Interviewer: The target is a siderophore-interacting protein from Microbacteriaceae: MPGDRFTRVRTAHRFTARRVTVIDLIEIERFTRVTLSSDELGDWASTGPEDHARVFFPDPETGELTAPAPAGPHESGIVRPAGVAFGRDFTPLNVRTSPGSGHRVFDLDILRHPGPGPAARWADRAELGDEIVIVGPRGSLSVASRAPRVLCVVDETALPAASRWIADMPSSARIEIIADVVGGLDWVRAYLAAQGGRDVPVAAPPPGSDGLAAAVREAGIDDGTYVFAAGEATRLVPLRRLLRGELEVPRQQYAITGYWKRGAAAFDHHAPLDPADPEV

The starting design is a 69-residue minibinder: MKDELKAEFESHVELTERQWSLIEDYLESKEWSVDDVKSAVNPEDPEEVRDFILLILDSIENWDGWDAF

A model of the two together, with the target as the first chain:
């Protein structure tokens, strides 16, 4: 059946809080890549490209880390902290086991940008041996592994997810990226090739509030195309209108997710932007 | 935000009580206020308000529930 080509499999994971330690820090394009390890990661998993784990950072003003604790040593669940916690969502990358220590390891790509956000500020000062807390993911949703074509429509915050789409899809699938980013496309191509393991076509949307919709219309969507779209929520509304209203794309053939909203206090990846600032 | 989002926007889009509750839980997990939603849309364009709310509902379908803590 045509609908079967877009099936995505859900997998549940043990949900708890885990302390993790910084074991490496590098710059990769516009991200600070933080490599994290812990002996608490033995049963930790992240198997989907759109996975979000909530990461808790120290207070940028005091340095105090307020974070959830496990409900128990072998139980699912957390104890929420009293007071203000600085939790932000990230897509885990490159989950692996260190051959030396046997510990589970993963990366977070934290976007470097001007602004007051606690994750970017923490990443600017982070050192080997620093500890933070990660909660989740509670579950994963696989790639649509039988789709012959995937179109990813992403801003900077969703480039890590797009890289997992590239890495996890069969090599026979066509993958194309519409990158809604600043700073041109050369850095995007470099990031996605290194992280996703192959070169894929990348295009920028035209300017304007309908730019994502216009770019998707130009790329074209057929019965074999799965659409993954993620980024700033308001930016995505005209694209949703195109997919659902004009093109009537079946719901199983796309995923559209607002990862952040301009002006919302919780967003780290995109600290509140001055609308008059041309560089953001 | 218990029932606050529904009270503000139920005239723009017809959803079940469960759908309103799920949207409010999702927005709370993302730390989006009702004011954040209001600022995302042109209040003079009811279709835009409706489409934004339905975008959030679509986002929930891909939500693995980790935000519910």
């Amino acid at each position: 059946m045509p609908g079967d080509r877009f099936t995505r499999v859900r997998t549940a994971h043990r949900f708890t809080a885990r302390r993790v330690t910084v074991i490496d820090l590098i710059e990769i394009e516009r991200f600070t890549r933080v490599t994290l390890s812990s002996d608490e990661l033995g049963d930790w998993a992240s198997t989907g490209p759109e996975d979000h784990a909530r990461v808790f950072f120290p207070d940028p003003e005091t340095g105090e880390l307020t974070a959830p604790a496990p409900a128990g040593p072998h139980e699912s669940g957390i104890v929420r902290p009293a007071g203000v916690a600085f939790g932000r969502d990230f897509t885990p990358l490159n989950v692996r086991t260190s051959p030396g220590s046997g510990h589970r390891v993963f990366d977070l790509d934290i976007l470097r940008h001007p602004g007051p956000g606690p994750a970017a500020r923490w990443a600017d000062r982070a050192e080997l041996g620093d500890e933070i807390v990660i909660v989740g993911p509670r579950g994963s949703l696989s790639v649509a592994s039988r789709a012959p074509r995937v179109l990813c429509v992403v801003d900077e915050t969703a480039l890590p997810a797009a890289s997992r789409w590239i890495a996890d899809m069969p090599s026979s699938a066509r993958i194309e990226i519409i990158a809604d980013v600043v700073g041109g496309l050369d850095w995007v191509r470099a990031y996605l090739a290194a992280q996703g393991g192959r070169d894929v076509p990348v295009a920028a949307p035209p300017p304007g509030s309908d730019g994502l919709a216009a770019a998707v219309r130009e790329a074209g969507i057929d019965d074999g195309t799965y659409v993954f779209a993620a980024g700033e929520a308001t930016r995505l509304v005209p694209l949703r209108r195109l997919l659902r209203g004009e093109l009537e794309v079946p719901r199983q053939q796309y995923a559209i997710t607002g990862y952040w909203k301009r002006g919302a206090a919780a967003f780290d990846h995109h600290a509140p932007l001055d609308p008059a600032d041309p560089e953001v | 935000m218990k029932d606050e989002l529904k009270a503000e926007f139920e005239s723009h889009v017809e959803l079940t009580e469960r759908q309103w509750s799920l949207i409010e839980d999702y927005l709370e997990s993302k730390e989006w206020s009702v004011d954040d939603v209001k600022s995302a849309v042109n209040p003079e364009d009811p279709e835009e308000v409706r489409d934004f709310i339905l975008l959030i509902l679509d986002s929930i379908e891909n939500w693995d529930g980790w935000d519910a803590f």

Where does it sit?

Designer: Binder helix 4 lays F52 and L55 on a patch formed by target A233, L236, V237 and I256, while binder D58 pairs with target R240 and R251. Binder helix 2 reaches target R54 and D89, and the following loop meets target W260 and K261. All structures and binding effects here are computed predictions, not laboratory measurements.

Interviewer: The first trial combines E31R, D36L, L55A and E61L. What do they replace?

Designer: Loop residue E31 grazes target R54, D36 in helix 3 rests on target K261 and A264, L55 fills the hydrophobic patch, and E61 pairs with target R251. The predicted effect is negative, and no reliable pose emerges. Removing acids from a basic site and shrinking L55 could both cost.

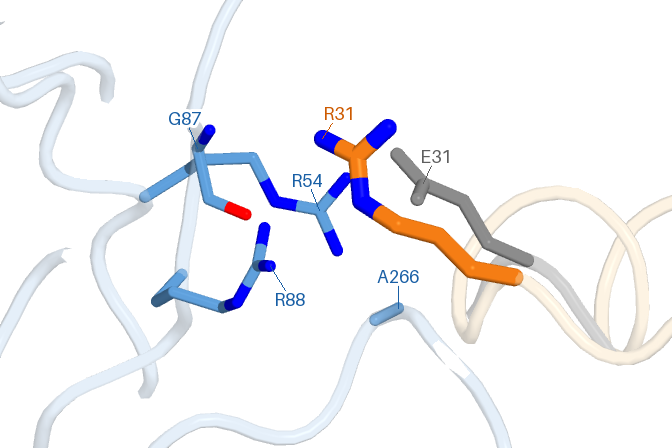
E31R is overlaid on the earlier pose near target R54 and R88, with the old side chain gray, the new orange and target residues blue. These views use one predicted model apiece and draw its polar contacts as dashes; a bond that most other predictions lack is treated as absent in the text.

Interviewer: What about K30R, W32I, D58F and W63D?

Designer: K30 pairs with target D89, W32 lies against target A233, W260 and K261, D58 bridges the target arginines, and W63 has no stable partner. The set is computed to be unfavorable, with an uncertain pose. Phenylalanine cannot keep D58's salt bridges, though that swap isn't isolated.

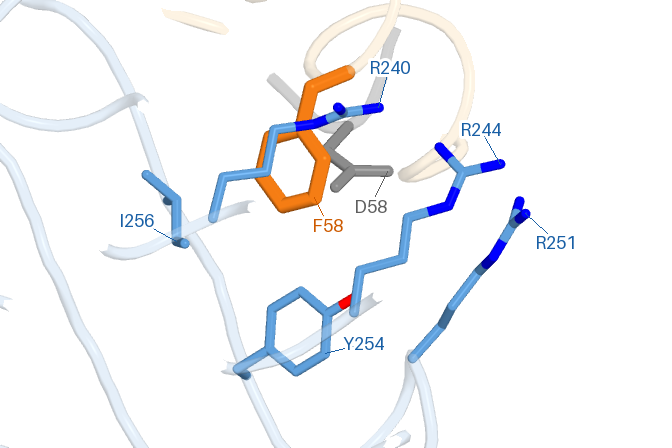
D58F is shown with target R240, R251 and I256.

Interviewer: And D58E, together with K30L?

Designer: Both old residues make those salt bridges. The pair is predicted to weaken binding and gives no dependable pose. Leucine loses the charge facing target D89, and glutamate may be too long despite keeping its own.

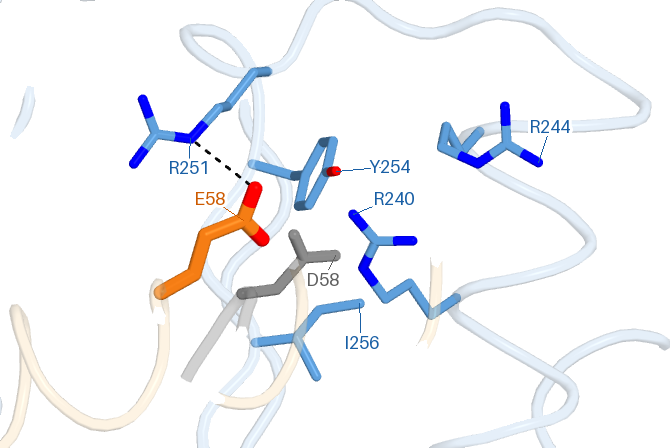
D58E is shown with target R240, R251 and Y254.

Interviewer: What does W32V do alone?

Designer: It replaces the loop ring lying on target A233, W260 and K261. Predicted binding is about the same. Valine keeps only target W260, and binder D36 and A40 stop packing on target K261. New contacts may compensate: binder Y26, E31 and D51 meet target W260, R54 and V237, respectively. The swap isn't kept.

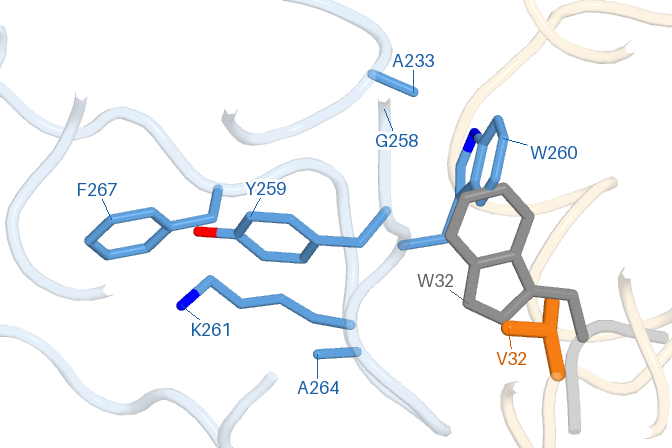
W32V is shown with target A233, W260 and K261.

Interviewer: How do A40T, D51T, L55I and F69K fare?

Designer: A40 touches target K261, D51 skims target V237, R240 and R241, L55 occupies the patch, and terminal F69 rests on target R54, I78 and V135. The predicted effect is negative. With no trustworthy pose, disturbed hydrophobic packing is only a guess.

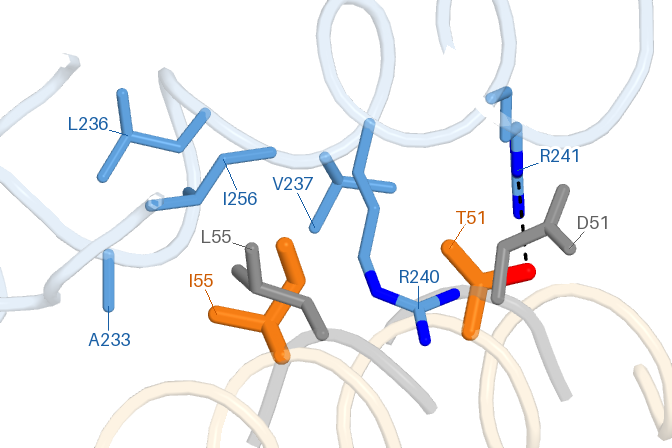
L55I and D51T are shown with target L236, V237, R240 and R241.

Interviewer: And W32L with F69I?

Designer: These replace the aromatic rings against target W260 and I78, respectively. The computed effect is roughly neutral, though the pose is uncertain. Other hydrophobic side chains may suffice here. The starting design remains the current lead.

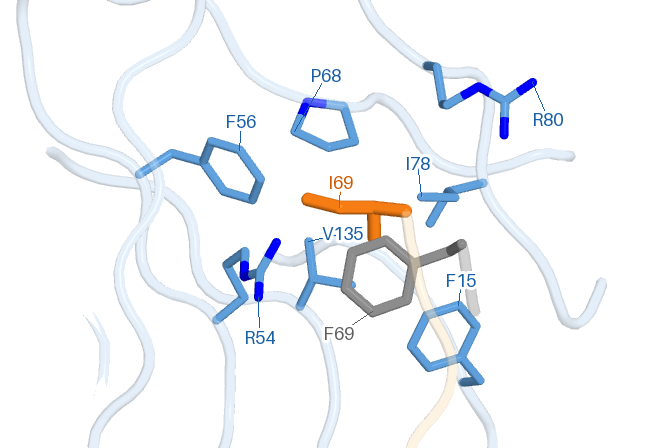
F69I is shown with target R54, I78 and V135.

Interviewer: What happens with D64G?

Designer: D64, late in helix 4, hydrogen-bonds to the backbone of target G139. The swap is predicted to strengthen binding and joins the current lead. Glycine only brushes target R10, but binder N62 gains a hydrogen bond to target T257. Perhaps losing the side chain lets the helix end settle better.

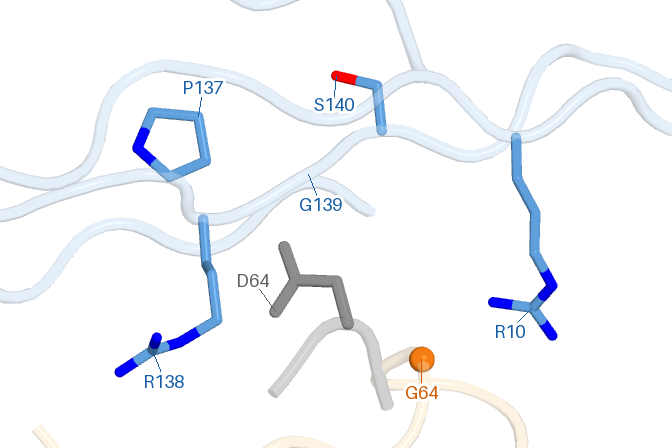
D64G is shown with target R10, R138 and G139.

Interviewer: What about S29H and W63M?

Designer: The backbone of S29 bonds to target R54, and W63 now lies on target H52 and T257. Predicted binding hardly moves, so neither is kept. Histidine bonds to target R54 and D89 and methionine retains the ring's partners, while binder F69 leaves target V135. The changes may cancel out.

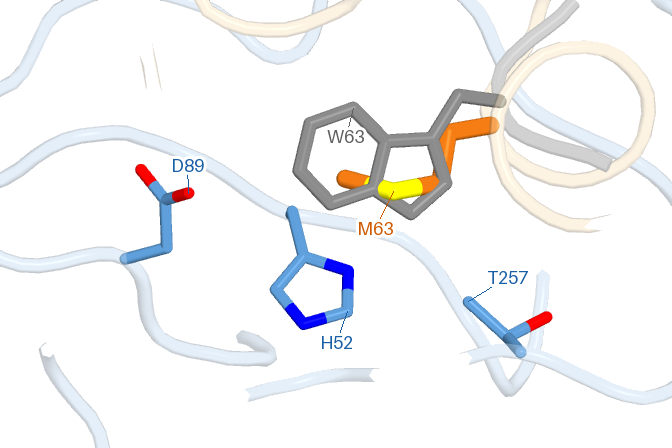
W63M is shown with target H52, D89 and T257.

Interviewer: And W32D with G64D?

Designer: W32 rests on target A233, W260 and K261, and G64 grazes target R10. The predicted effect is strongly negative, with no reliable pose. This undoes the favorable glycine, and putting a charge against nonpolar surface probably adds to the cost.

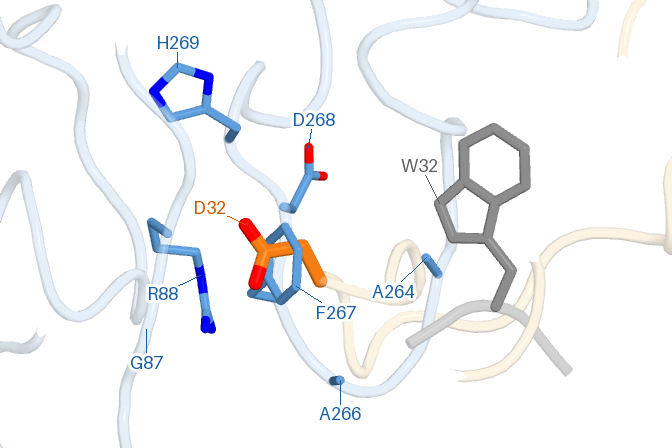
W32D is overlaid on the earlier pose near target R88, A264 and F267.

Interviewer: What do E28L and I60A change?

Designer: Neither E28 in helix 2 nor I60 in helix 4 touches the target consistently. The pair is computed to be strongly favorable and enters the current lead. The new residues lack stable partners too. Binder L55 gains target V237, while binder K30 loses its salt bridge to target D89. The contacts don't explain so large a gain; altered packing within the binder is one possibility.

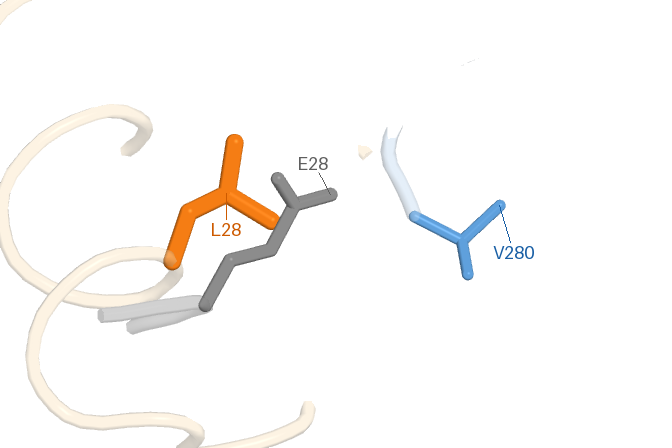
E28L is shown with target V280.

Interviewer: How about K30R, E47P, F52R and F69G?

Designer: K30 now contacts target Y259, E47 has no regular partner, F52 covers target A233, T234 and V237, and F69 meets target F56, P68 and I78. Together the swaps are predicted to weaken binding greatly, leaving the pose unresolved. Proline could disturb helix 4, arginine may suit the hydrophobic patch poorly, and glycine gives up packing.

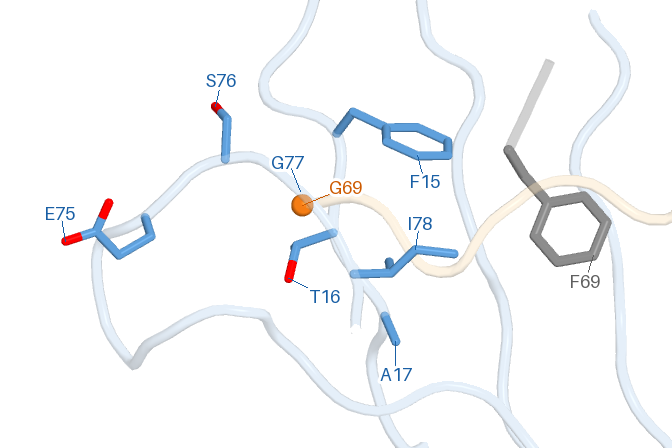
F69G is overlaid on the earlier pose near target F15, G77 and I78.

Interviewer: And R18E with W66F?

Designer: R18 in helix 2 makes no lasting target contact, and W66 leans on target R138. The prediction is essentially unchanged, and the current lead stays. Phenylalanine only skims target H52, P137 and R138, while binder D58 gains a bond to target Y254. Tryptophan seems dispensable here.

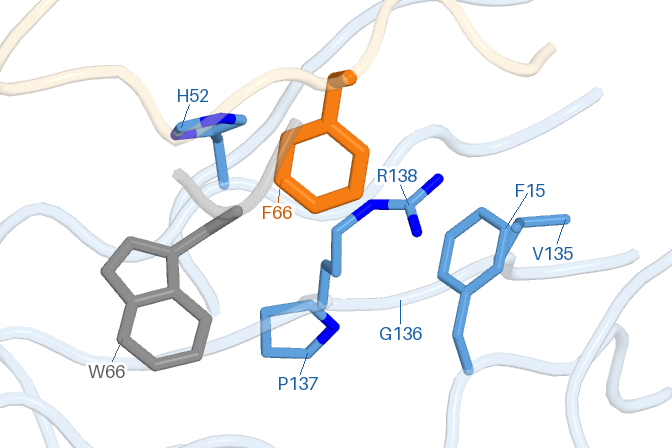
W66F is shown near target H52, P137 and R138, with the old binder overlaid on the new pose.

Interviewer: What does D51Y do?

Designer: D51 in helix 4 now forms a salt bridge with target R241. The swap is computed to be strongly unfavorable. Tyrosine still lies against that arginine but cannot pair with its charge. As a lone swap, it suggests that charge matters more than bulk there.

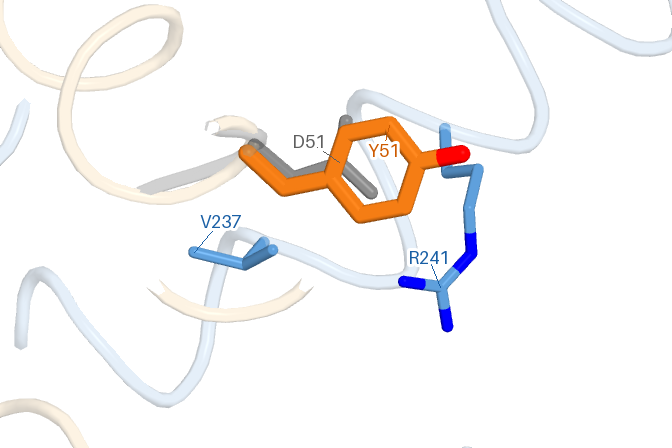
D51Y is shown with target V237 and R241.

Interviewer: What if S29H and W63M come with A40G and E48D?

Designer: S29 bonds to target R54, W63 contacts target H52, D89, T257 and Y259, A40 brushes target T234 and K261, and E48 has no stable partner. The predicted effect is positive, and all four join the current lead. D48 pairs with target R241, H29 adds a bond to target D89, and binder K30 regains its bridge there. M63 keeps target H52 and T257, while G40 stays peripheral. Since S29H and W63M are neutral in an earlier background, the new acid pairing is a plausible cause, but nothing isolates it.

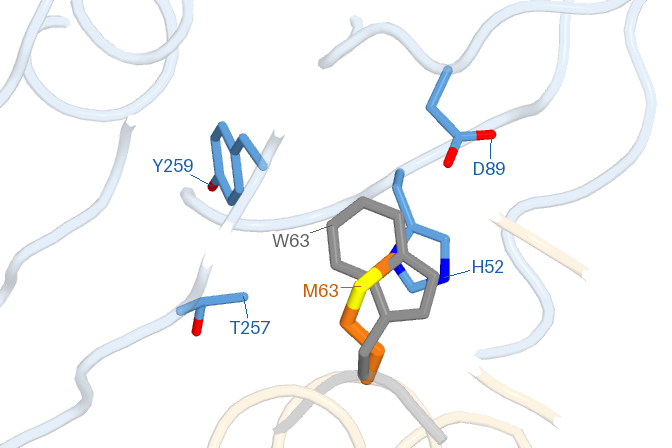
W63M is shown with target H52, D89, T257 and Y259.

Interviewer: And D36N?

Designer: D36 bonds through its backbone to target K261 and rests on target A264. The swap is predicted to weaken binding. Asparagine keeps both contacts and adds a bond to the backbone of target A264, yet binder F52 loses target A233 and T234. Removing the charge near that lysine may shift the binder off the patch.

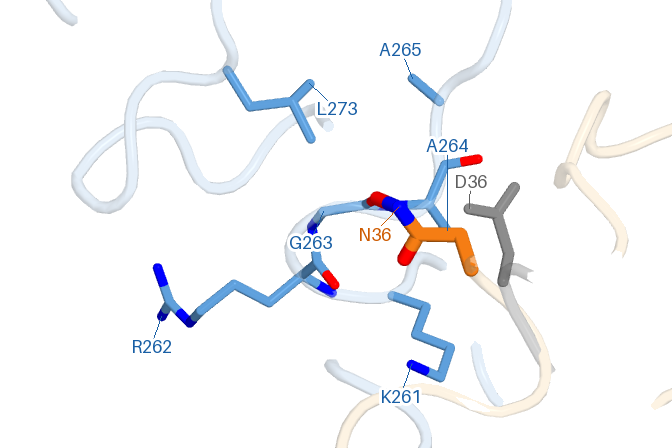
D36N is shown with target K261, G263 and A264.

Interviewer: Which design comes out best overall?

Designer: The one carrying E28L, S29H, A40G, E48D, I60A, W63M and D64G. It is predicted to bind far better than the start, with a confidently modelled interface. Its sequence is: MKDELKAEFESHVELTERQWSLIEDYLLHKEWSVDDVKSGVNPEDPEDVRDFILLILDSAENMGGWDAF

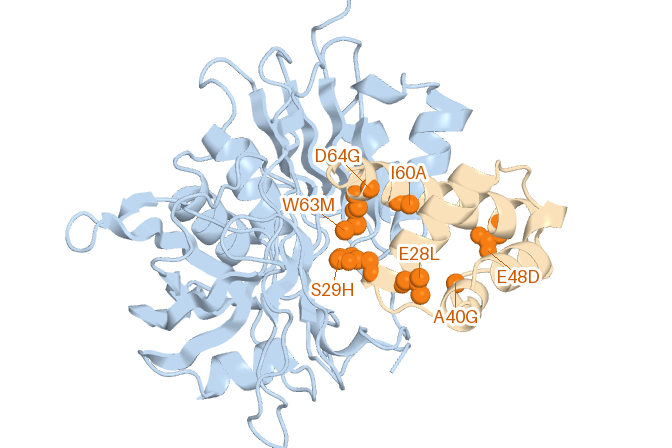
The final complex shows the target in pale blue and the binder in pale orange, with side chains changed from the start as orange spheres.

Interviewer: So what does this target want from a binder?

Designer: The predictions favor a helix with a hydrophobic center flanked by acids. Binder F52 and L55 cover the patch around target A233 and V237, binder D48 and D51 face target R241, and binder D58 faces target R240 and R251. Around them, binder H29 and K30 engage target D89, and binder D36 sits by target K261. Single swaps give the clearest support for aspartate at binder positions 36 and 51 and glycine at 64. Binder L28 and A60 are favored as a pair, despite lacking stable target contacts.

Binder positions 32, 63, 66 and 69 appear to tolerate some other hydrophobic side chains. The predictions argue against removing the interface acids and, less certainly because those swaps come in groups, against altering L55 or placing a charge at binder position 32 or 52.